The target is a STAS domain-containing protein from Rhodospirillales.

Target sequence: MEIKDNNGRLEVELPGIVDLIAAGELRDLMLDALAKDSAADLILRGQAVDRICTAAIQVILAGVPAFRTAARRLEIEDATHMLEASFRQLGLGEDFDNFLVIA

Starting antibody Fv, with heavy (HC) and light (LC) chains each numbered sequentially: VH: QVQLVQSGAEVKKPGASVKVSCKASGYKFEDSKIHWVRQAPGQGLEWIGKIYVYDGKTHFNQKFEDRATLTVDRSTSTVYMELSSLRSEDTAVYYCAKGESPRDFYWGQGTTVTVSS VL: DIQMTQSPSSLSASVGDRVTITCRTSGNIDWRLAWYQQKPGKAPKLLIYNANRLADAVPSRFSGSGSGTDYTLTISSLQPEDFATYYCQHNGGKTWTFGGGTKVEIK

Computed backbone of the complex, before any changes:
Amino acid sequence: MEIKDNNGRLEVELPGIVDLIAAGELRDLMLDALAKDSAADLILRGQAVDRICTAAIQVILAGVPAFRTAARRLEIEDATHMLEASFRQLGLGEDFDNFLVIA
Amino acid sequence: QVQLVQSGAEVKKPGASVKVSCKASGYKFEDSKIHWVRQAPGQGLEWIGKIYVYDGKTHFNQKFEDRATLTVDRSTSTVYMELSSLRSEDTAVYYCAKGESPRDFYWGQGTTVTVSS
Amino acid sequence: DIQMTQSPSSLSASVGDRVTITCRTSGNIDWRLAWYQQKPGKAPKLLIYNANRLADAVPSRFSGSGSGTDYTLTISSLQPEDFATYYCQHNGGKTWTFGGGTKVEIK
């Protein structure tokens, strides 16, 4: 995973399998994004996701207050039904709805 | 190229039902949500409801809960909106739409439904 | 559910004018607000998302601002192609809510 700057938006493409190793990488990328002298939002691109572990969901949720404190947004775009269902199965459906830009 | 192509115009009598189709192409249909929005002549936009393509789950504007039905046929990549017990105030253009991101936001061409005696 | 009150319902303006349209919400929507442009006989077009983020290929004369319950669309210098109806929209996650619209007419 890596951060791409796309027209003033920071984007990370989530892999098909978001496991414990990917969760750690994601956490590090989010900390790097927050350390930049930037007002840019961080966008997690979810179109490839087939499976996501609980630790990765916890990393994503922990990012919300951090980005909010920086007056920035943490968003999820193009989420697969599997990504959405993983949040809902944990009782986090309302939290997932708060990541959607348009949906 | 993403497209949402809707069925043609309908003329109905009060008390009848109408079923409008929305055929999707050019993207991974099963991960999308399809919204339905209508607009009466000279009036604003009114959200009717949405359907999750994967499992057929729906959410509705409370105003339409008792009269609207949304269904999906994955084999034809088509979503259907049915509105029953039609009244003259249901005369409108009906749109389907998807929006999974600001760059993936599309509307159908609209379907005119006219309800008159 | 969140109620959306859009004002004015219509306005008349000249090319080059600065135009401001407001949208008030019945509760805090945490910047979950979009602005759409619609021309007669056409589907709406997304202009602004998340209150102040410009959609792709939208001219920079369009801007969005606001937070909490008060949101604003501004057109800094109105162009001939900007005469249209504008709608605010809240994305509540499960539901969409539209404002009543603002028709921008040539003076």

Every structure and effect described here is computed by a model, and none has been measured.

The first variant, HC G99A/S101I with LC R32N/G93K, is much less likely to bind, by the model. In the starting design, our template, LC R32 forms a salt bridge with the target's E75 and hydrogen-bonds to the backbone of N98 and L100 (residues without a chain label are the target's). Asparagine lacks that charge and reach, a plausible cost, but the variant has no reliable placement to inspect.

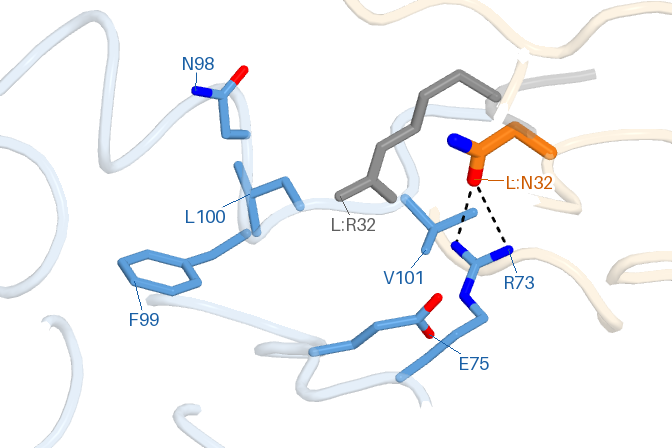
LC R32N near E75, N98 and L100, with the old side chain gray, the new one orange and target residues blue. These views use one predicted model apiece and draw its polar contacts as dashes; the discussion ignores those that don't recur across predictions.

HC E100S/R103Y with LC R53K is predicted to be very harmful. The template pairs HC R103 with E11 and LC R53 with D41, while HC E100 bonds to D78 backbone to backbone. Tyrosine cannot form a salt bridge, and lysine offers fewer hydrogen bonds than arginine. Either could matter, as the model finds no convincing complex.

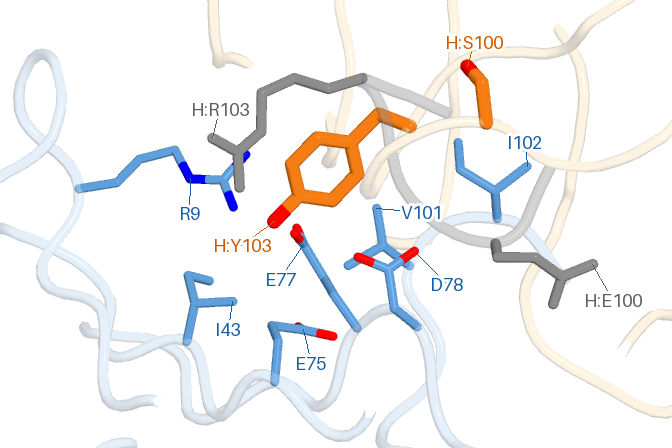
HC R103Y/E100S overlaid on the template's pose, near R9, E77 and D78.

With HC Y52K/E100S/F105A, computed binding stays about level, and the template is kept. HC K52 replaces packing on E84 with a salt bridge, but brings a positive charge close to R88. HC S100 only grazes D78, and HC A105 gives up the contact with I102. Gains and losses may cancel, or these side chains may contribute little.

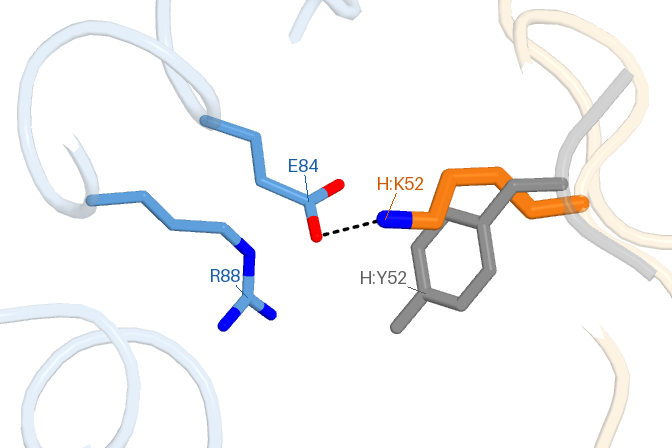
HC Y52K beside E84 and R88.

Computed binding drops steeply for HC S101D/F105T with LC D30G. HC S101 rests against E77, so an aspartate there would probably be repelled. Glycine removes the salt bridge from LC D30 to R68, and threonine offers I102 less surface than HC F105 did. With no dependable structure, these remain inferences.

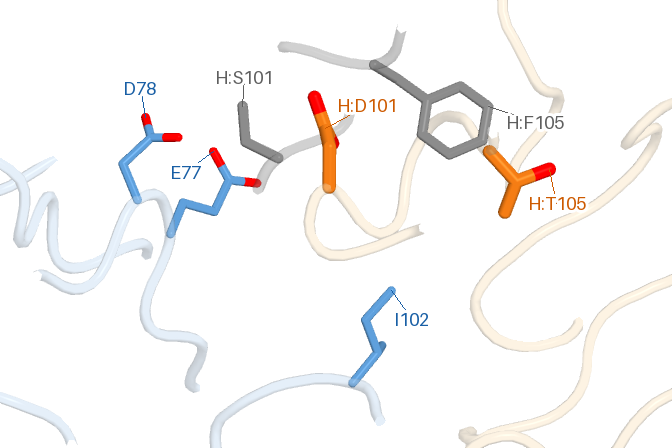
HC S101D/F105T with E77, D78 and I102.

HC D31E/Y52G with LC R32Q/Y49H makes binding far less likely in the model, which cannot settle on a placement. HC D31 lies against T80 and hydrogen-bonds to both the side chain and backbone of H81, a fit that even one extra carbon could spoil. The variant also removes the HC Y52 ring from E84, neutralizes LC R32 and shortens LC Y49, a framework residue that bonds to R9 and lies on V101.

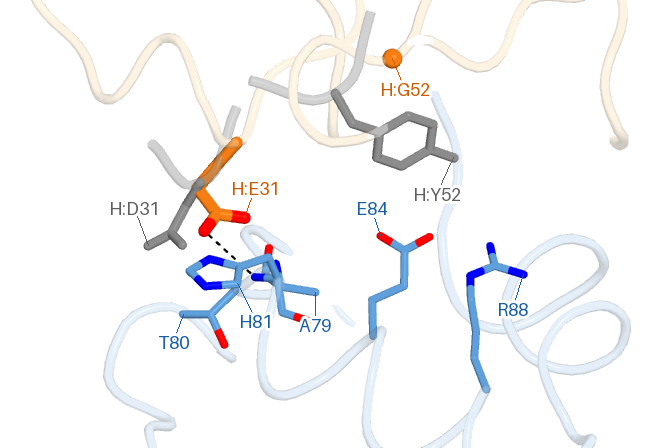
HC D31E/Y52G near T80, H81 and E84.

The prediction for HC G99D/S101Y with LC R32N/R53K is strongly harmful. HC G99 only brushes I102 and A103, but a glycine may be there to leave room or let the loop bend. Aspartate and tyrosine both add bulk to CDR-H3, while the LC substitutions alter the partners of E75 and D41. No credible complex emerges to separate these effects.

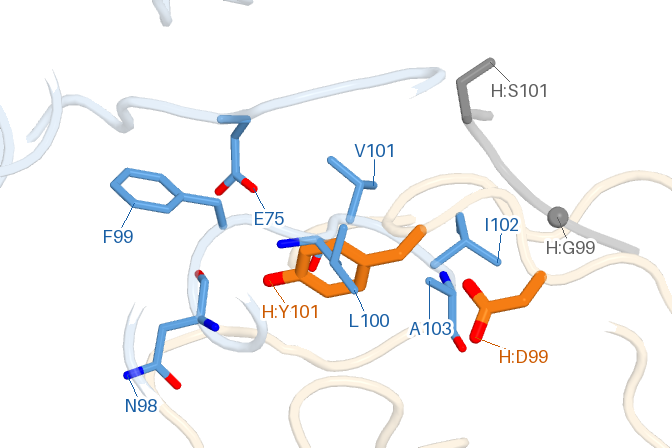
HC S101Y/G99D laid onto the template's pose, near E75, V101, I102 and A103.

HC D31L with LC R32Q/Y49W also sends computed binding sharply down, leaving the placement uncertain. Leucine's side chain cannot hydrogen-bond to H81, glutamine cannot pair its charge with E75, and tryptophan lacks the hydroxyl with which LC Y49 can meet R9.

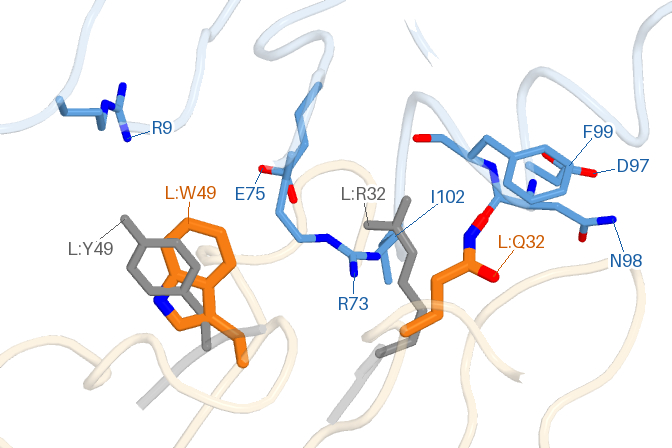
LC R32Q/Y49W with R9, E75 and N98.

By the model, HC D31H/R103H with LC Y49E is much less likely to bind. Mostly neutral histidines replace the acid that holds H81 and the base that pairs with E11, and glutamate replaces the ring over nonpolar V101. The model offers no trustworthy arrangement, so the blame cannot be divided.

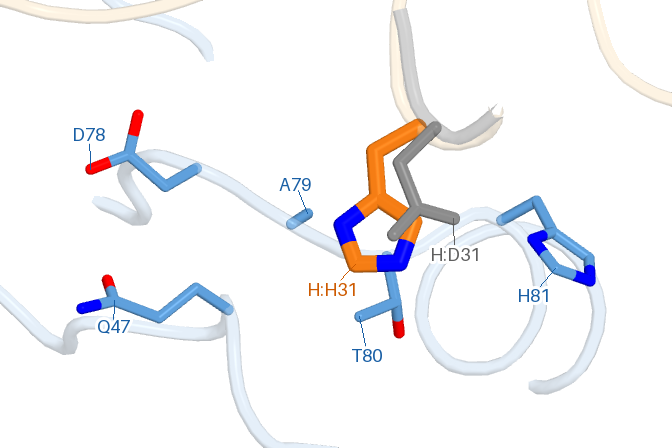
HC D31H superimposed on the template's pose, near T80 and H81.

HC E30I/P102R with LC G93P is predicted to be helpful and becomes the template. HC I30 packs against H81, which the glutamate hardly reached, and LC P93 now sits against D97. HC R102 leaves the proline's contact with V101 and lies along R9, despite their like charges. Elsewhere, HC Y52 gains a hydrogen bond to R88 and HC R103 loses its bridge to E11. Closer packing may explain the gain, though no substitution is tested alone.

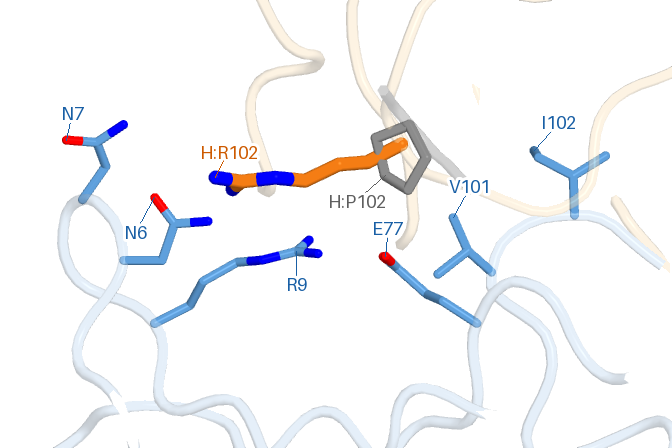
HC P102R near R9, E77 and V101.

On this template, HC K33G/Y52F/G99R lowers computed binding greatly and yields no reliable complex. Glycine removes the salt bridge HC K33 now makes with E84, and phenylalanine drops the hydroxyl that bonds to R88. Arginine at HC 99 may also crowd the space beside I102.

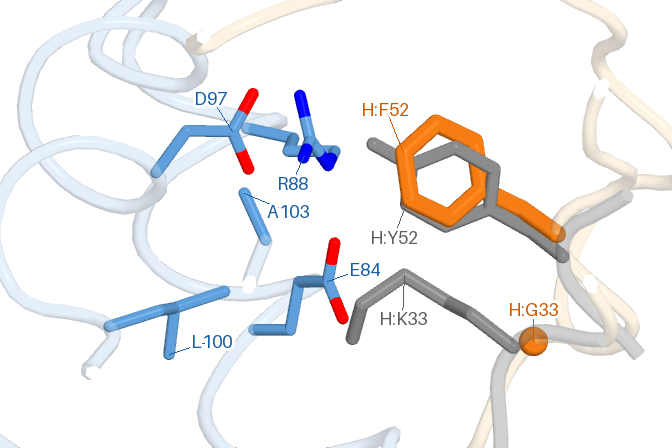
HC Y52F/K33G overlaid on the template's pose, near E84, R88 and A103.

HC K33R/Y52P/R102P with LC R32W is less likely to bind, by the model. HC R33 keeps the bridge to E84 and HC P102 returns to V101, but HC P52 loses touch with E84 and R88. LC W32 packs on N98 without the arginine's hydrogen bond to the L100 backbone. The bonds from LC D30 to R68 and from LC N91 to the V101 backbone also vanish, suggesting a looser LC grip.

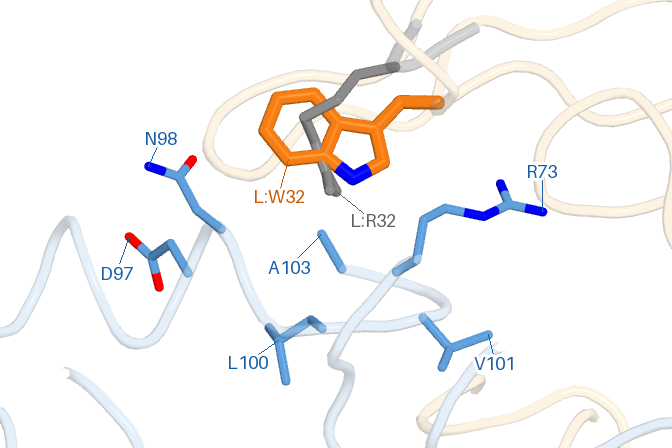
LC R32W among R73, N98 and L100.

HC D31N/Y52Q with LC W31K/R32F comes out as very harmful in the prediction. The antibody docks differently: HC N31 bonds to D41 instead of H81, and HC Q52 has no steady partner. LC K31 and LC F32 end up by H81, whereas their predecessors met R73 and L100. The new contacts evidently make a poor replacement for the original set.

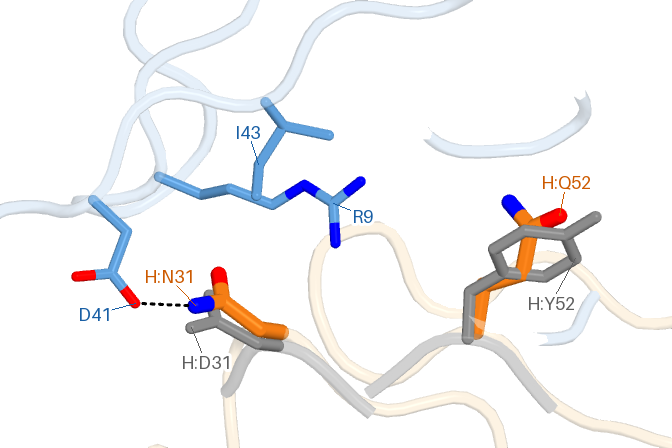
HC D31N/Y52Q with the old binder laid onto the new pose, near R9, D41 and I43.

Computed binding falls a long way with HC Y54M/G99L/S101Y and LC N50T. The template rests the HC Y54 ring on H81 and hydrogen-bonds LC N50 to E75, and both contacts are put at risk. HC 99 and HC 101 again receive large side chains, so crowding is possible, though there is no firm structure to check.

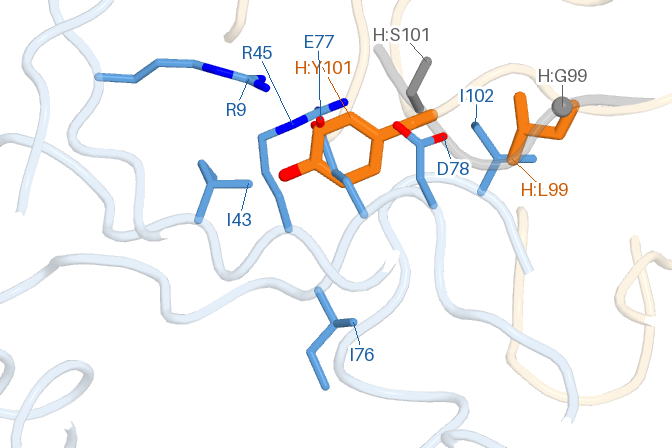
HC S101Y/G99L placed on the template's pose, near E77, D78 and I102.

HC S101R with LC Y49E/K94Y is far less likely to bind, according to the model. Some new contacts look attractive: HC R101 forms salt bridges with E75 and E77, and LC Y94 adds a hydrogen bond to E94. However, LC E49 gives up V101, and the bonds from LC R32 and LC N91 to the backbone of L100 and A103 disappear. Holding the target's C-terminal stretch may matter more than adding charge pairs.

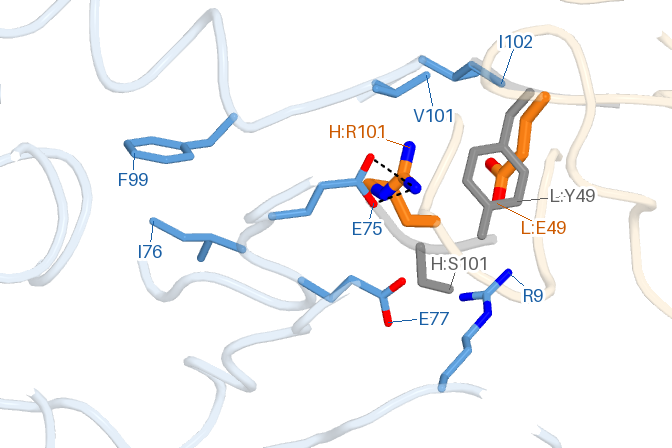
HC S101R and LC Y49E with E75, E77 and V101.

For HC I30Q/R103E with LC Y49W, the predicted harm is large and the placement unresolved. Glutamine replaces the nonpolar contact with H81, and tryptophan may fit poorly over V101. Reversing the charge of HC R103 should ease repulsion from R45, but brings an acid to a loop that already faces E77 and D78.

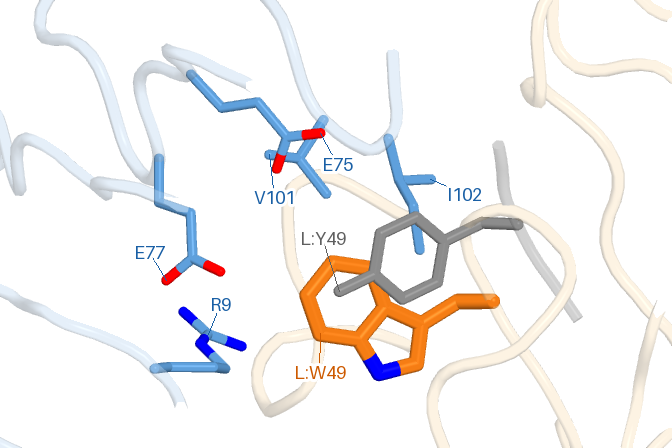
LC Y49W near R9, E75 and V101.

HC S32G/Y52T/S101T with LC W96L raises computed binding and is carried forward as the template. HC T101 hydrogen-bonds to D78, where serine lay against E77, and HC R103 now forms a salt bridge with E77. The smaller HC T52 only skims E84, LC L96 lets go of I102, and HC 32 has no steady contact before or after. Meanwhile HC K33 and HC K50 pack on A103, and HC K57 and HC R103 no longer sit near R88 and R45, respectively. The smaller side chains may let the interface settle with better-matched charges.

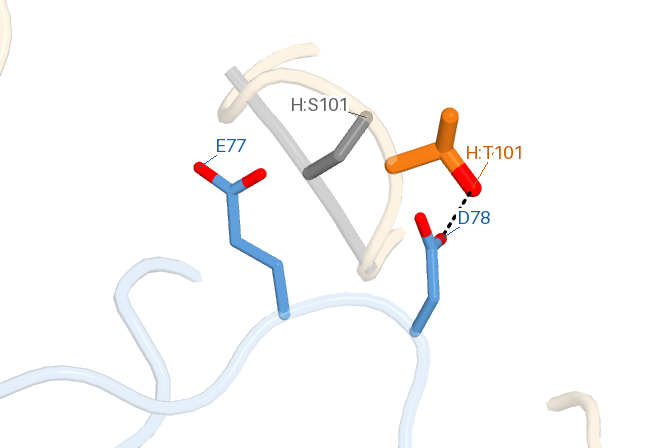
HC S101T beside E77 and D78.

HC I30E/E100A/T101S/R102P is predicted to be harmful. HC E30 barely reaches H81, HC S101 trades the D78 hydrogen bond for contact with E77, and HC P102 has no steady partner. HC 100 touches the target only lightly in either form. Three of these substitutions restore starting residues, which supports their earlier replacement as a group without singling one out.

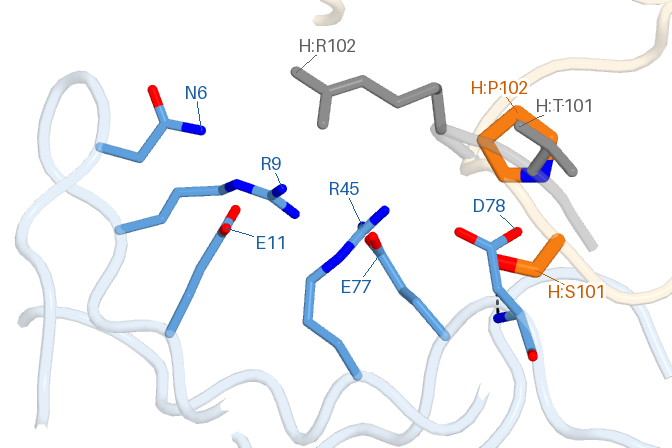
HC T101S/R102P near R9, E77 and D78.

The best design, far more likely to bind than the start by the model, carries HC E30I/S32G/Y52T/S101T/P102R and LC G93P/W96L: VH: QVQLVQSGAEVKKPGASVKVSCKASGYKFIDGKIHWVRQAPGQGLEWIGKITVYDGKTHFNQKFEDRATLTVDRSTSTVYMELSSLRSEDTAVYYCAKGETRRDFYWGQGTTVTVSS VL: DIQMTQSPSSLSASVGDRVTITCRTSGNIDWRLAWYQQKPGKAPKLLIYNANRLADAVPSRFSGSGSGTDYTLTISSLQPEDFATYYCQHNGPKTLTFGGGTKVEIK

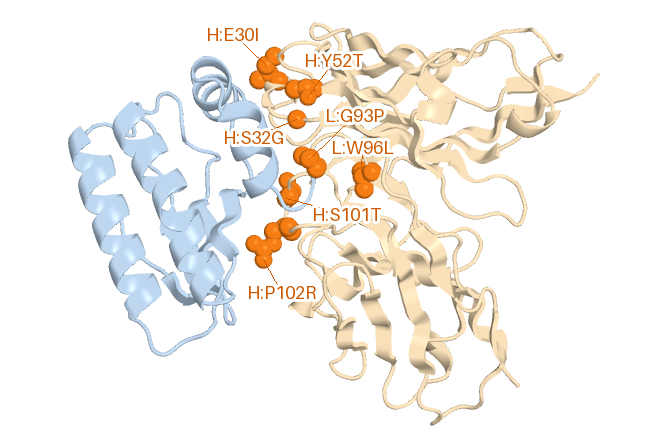
The final complex, with the target pale blue, the binder pale orange and side chains that differ from the start as orange spheres.

The predictions favor a binder that holds the target's C-terminal stretch, N98 to A103. LC R32 and HC K50 supply hydrogen bonds to its backbone, while LC Y49, LC N91 and HC F105 pack on V101 and I102. At H81, they favor a short acid at HC 31, flanked by nonpolar HC I30 and aromatic HC Y54. At E77 and D78, they favor a small hydroxyl side chain at HC 101, with threonine in the best design, and arginine at HC 103. HC R102 accompanies the better designs too, although its closeness to R9 does not explain why. Around these sites, HC K33 pairs with E84, LC R53 with D41 and LC D30 with R68, while LC N50 bonds to E75 and LC W31 lies on R73.

The predictions argue against giving HC G99 a side chain, putting bulk or charge at HC 101, and replacing HC D31, HC R103, LC R32 or LC Y49. Every variant that does so fares worse, though always alongside other substitutions, so these are patterns rather than isolated effects. HC 52 appears more forgiving and does not need its aromatic ring.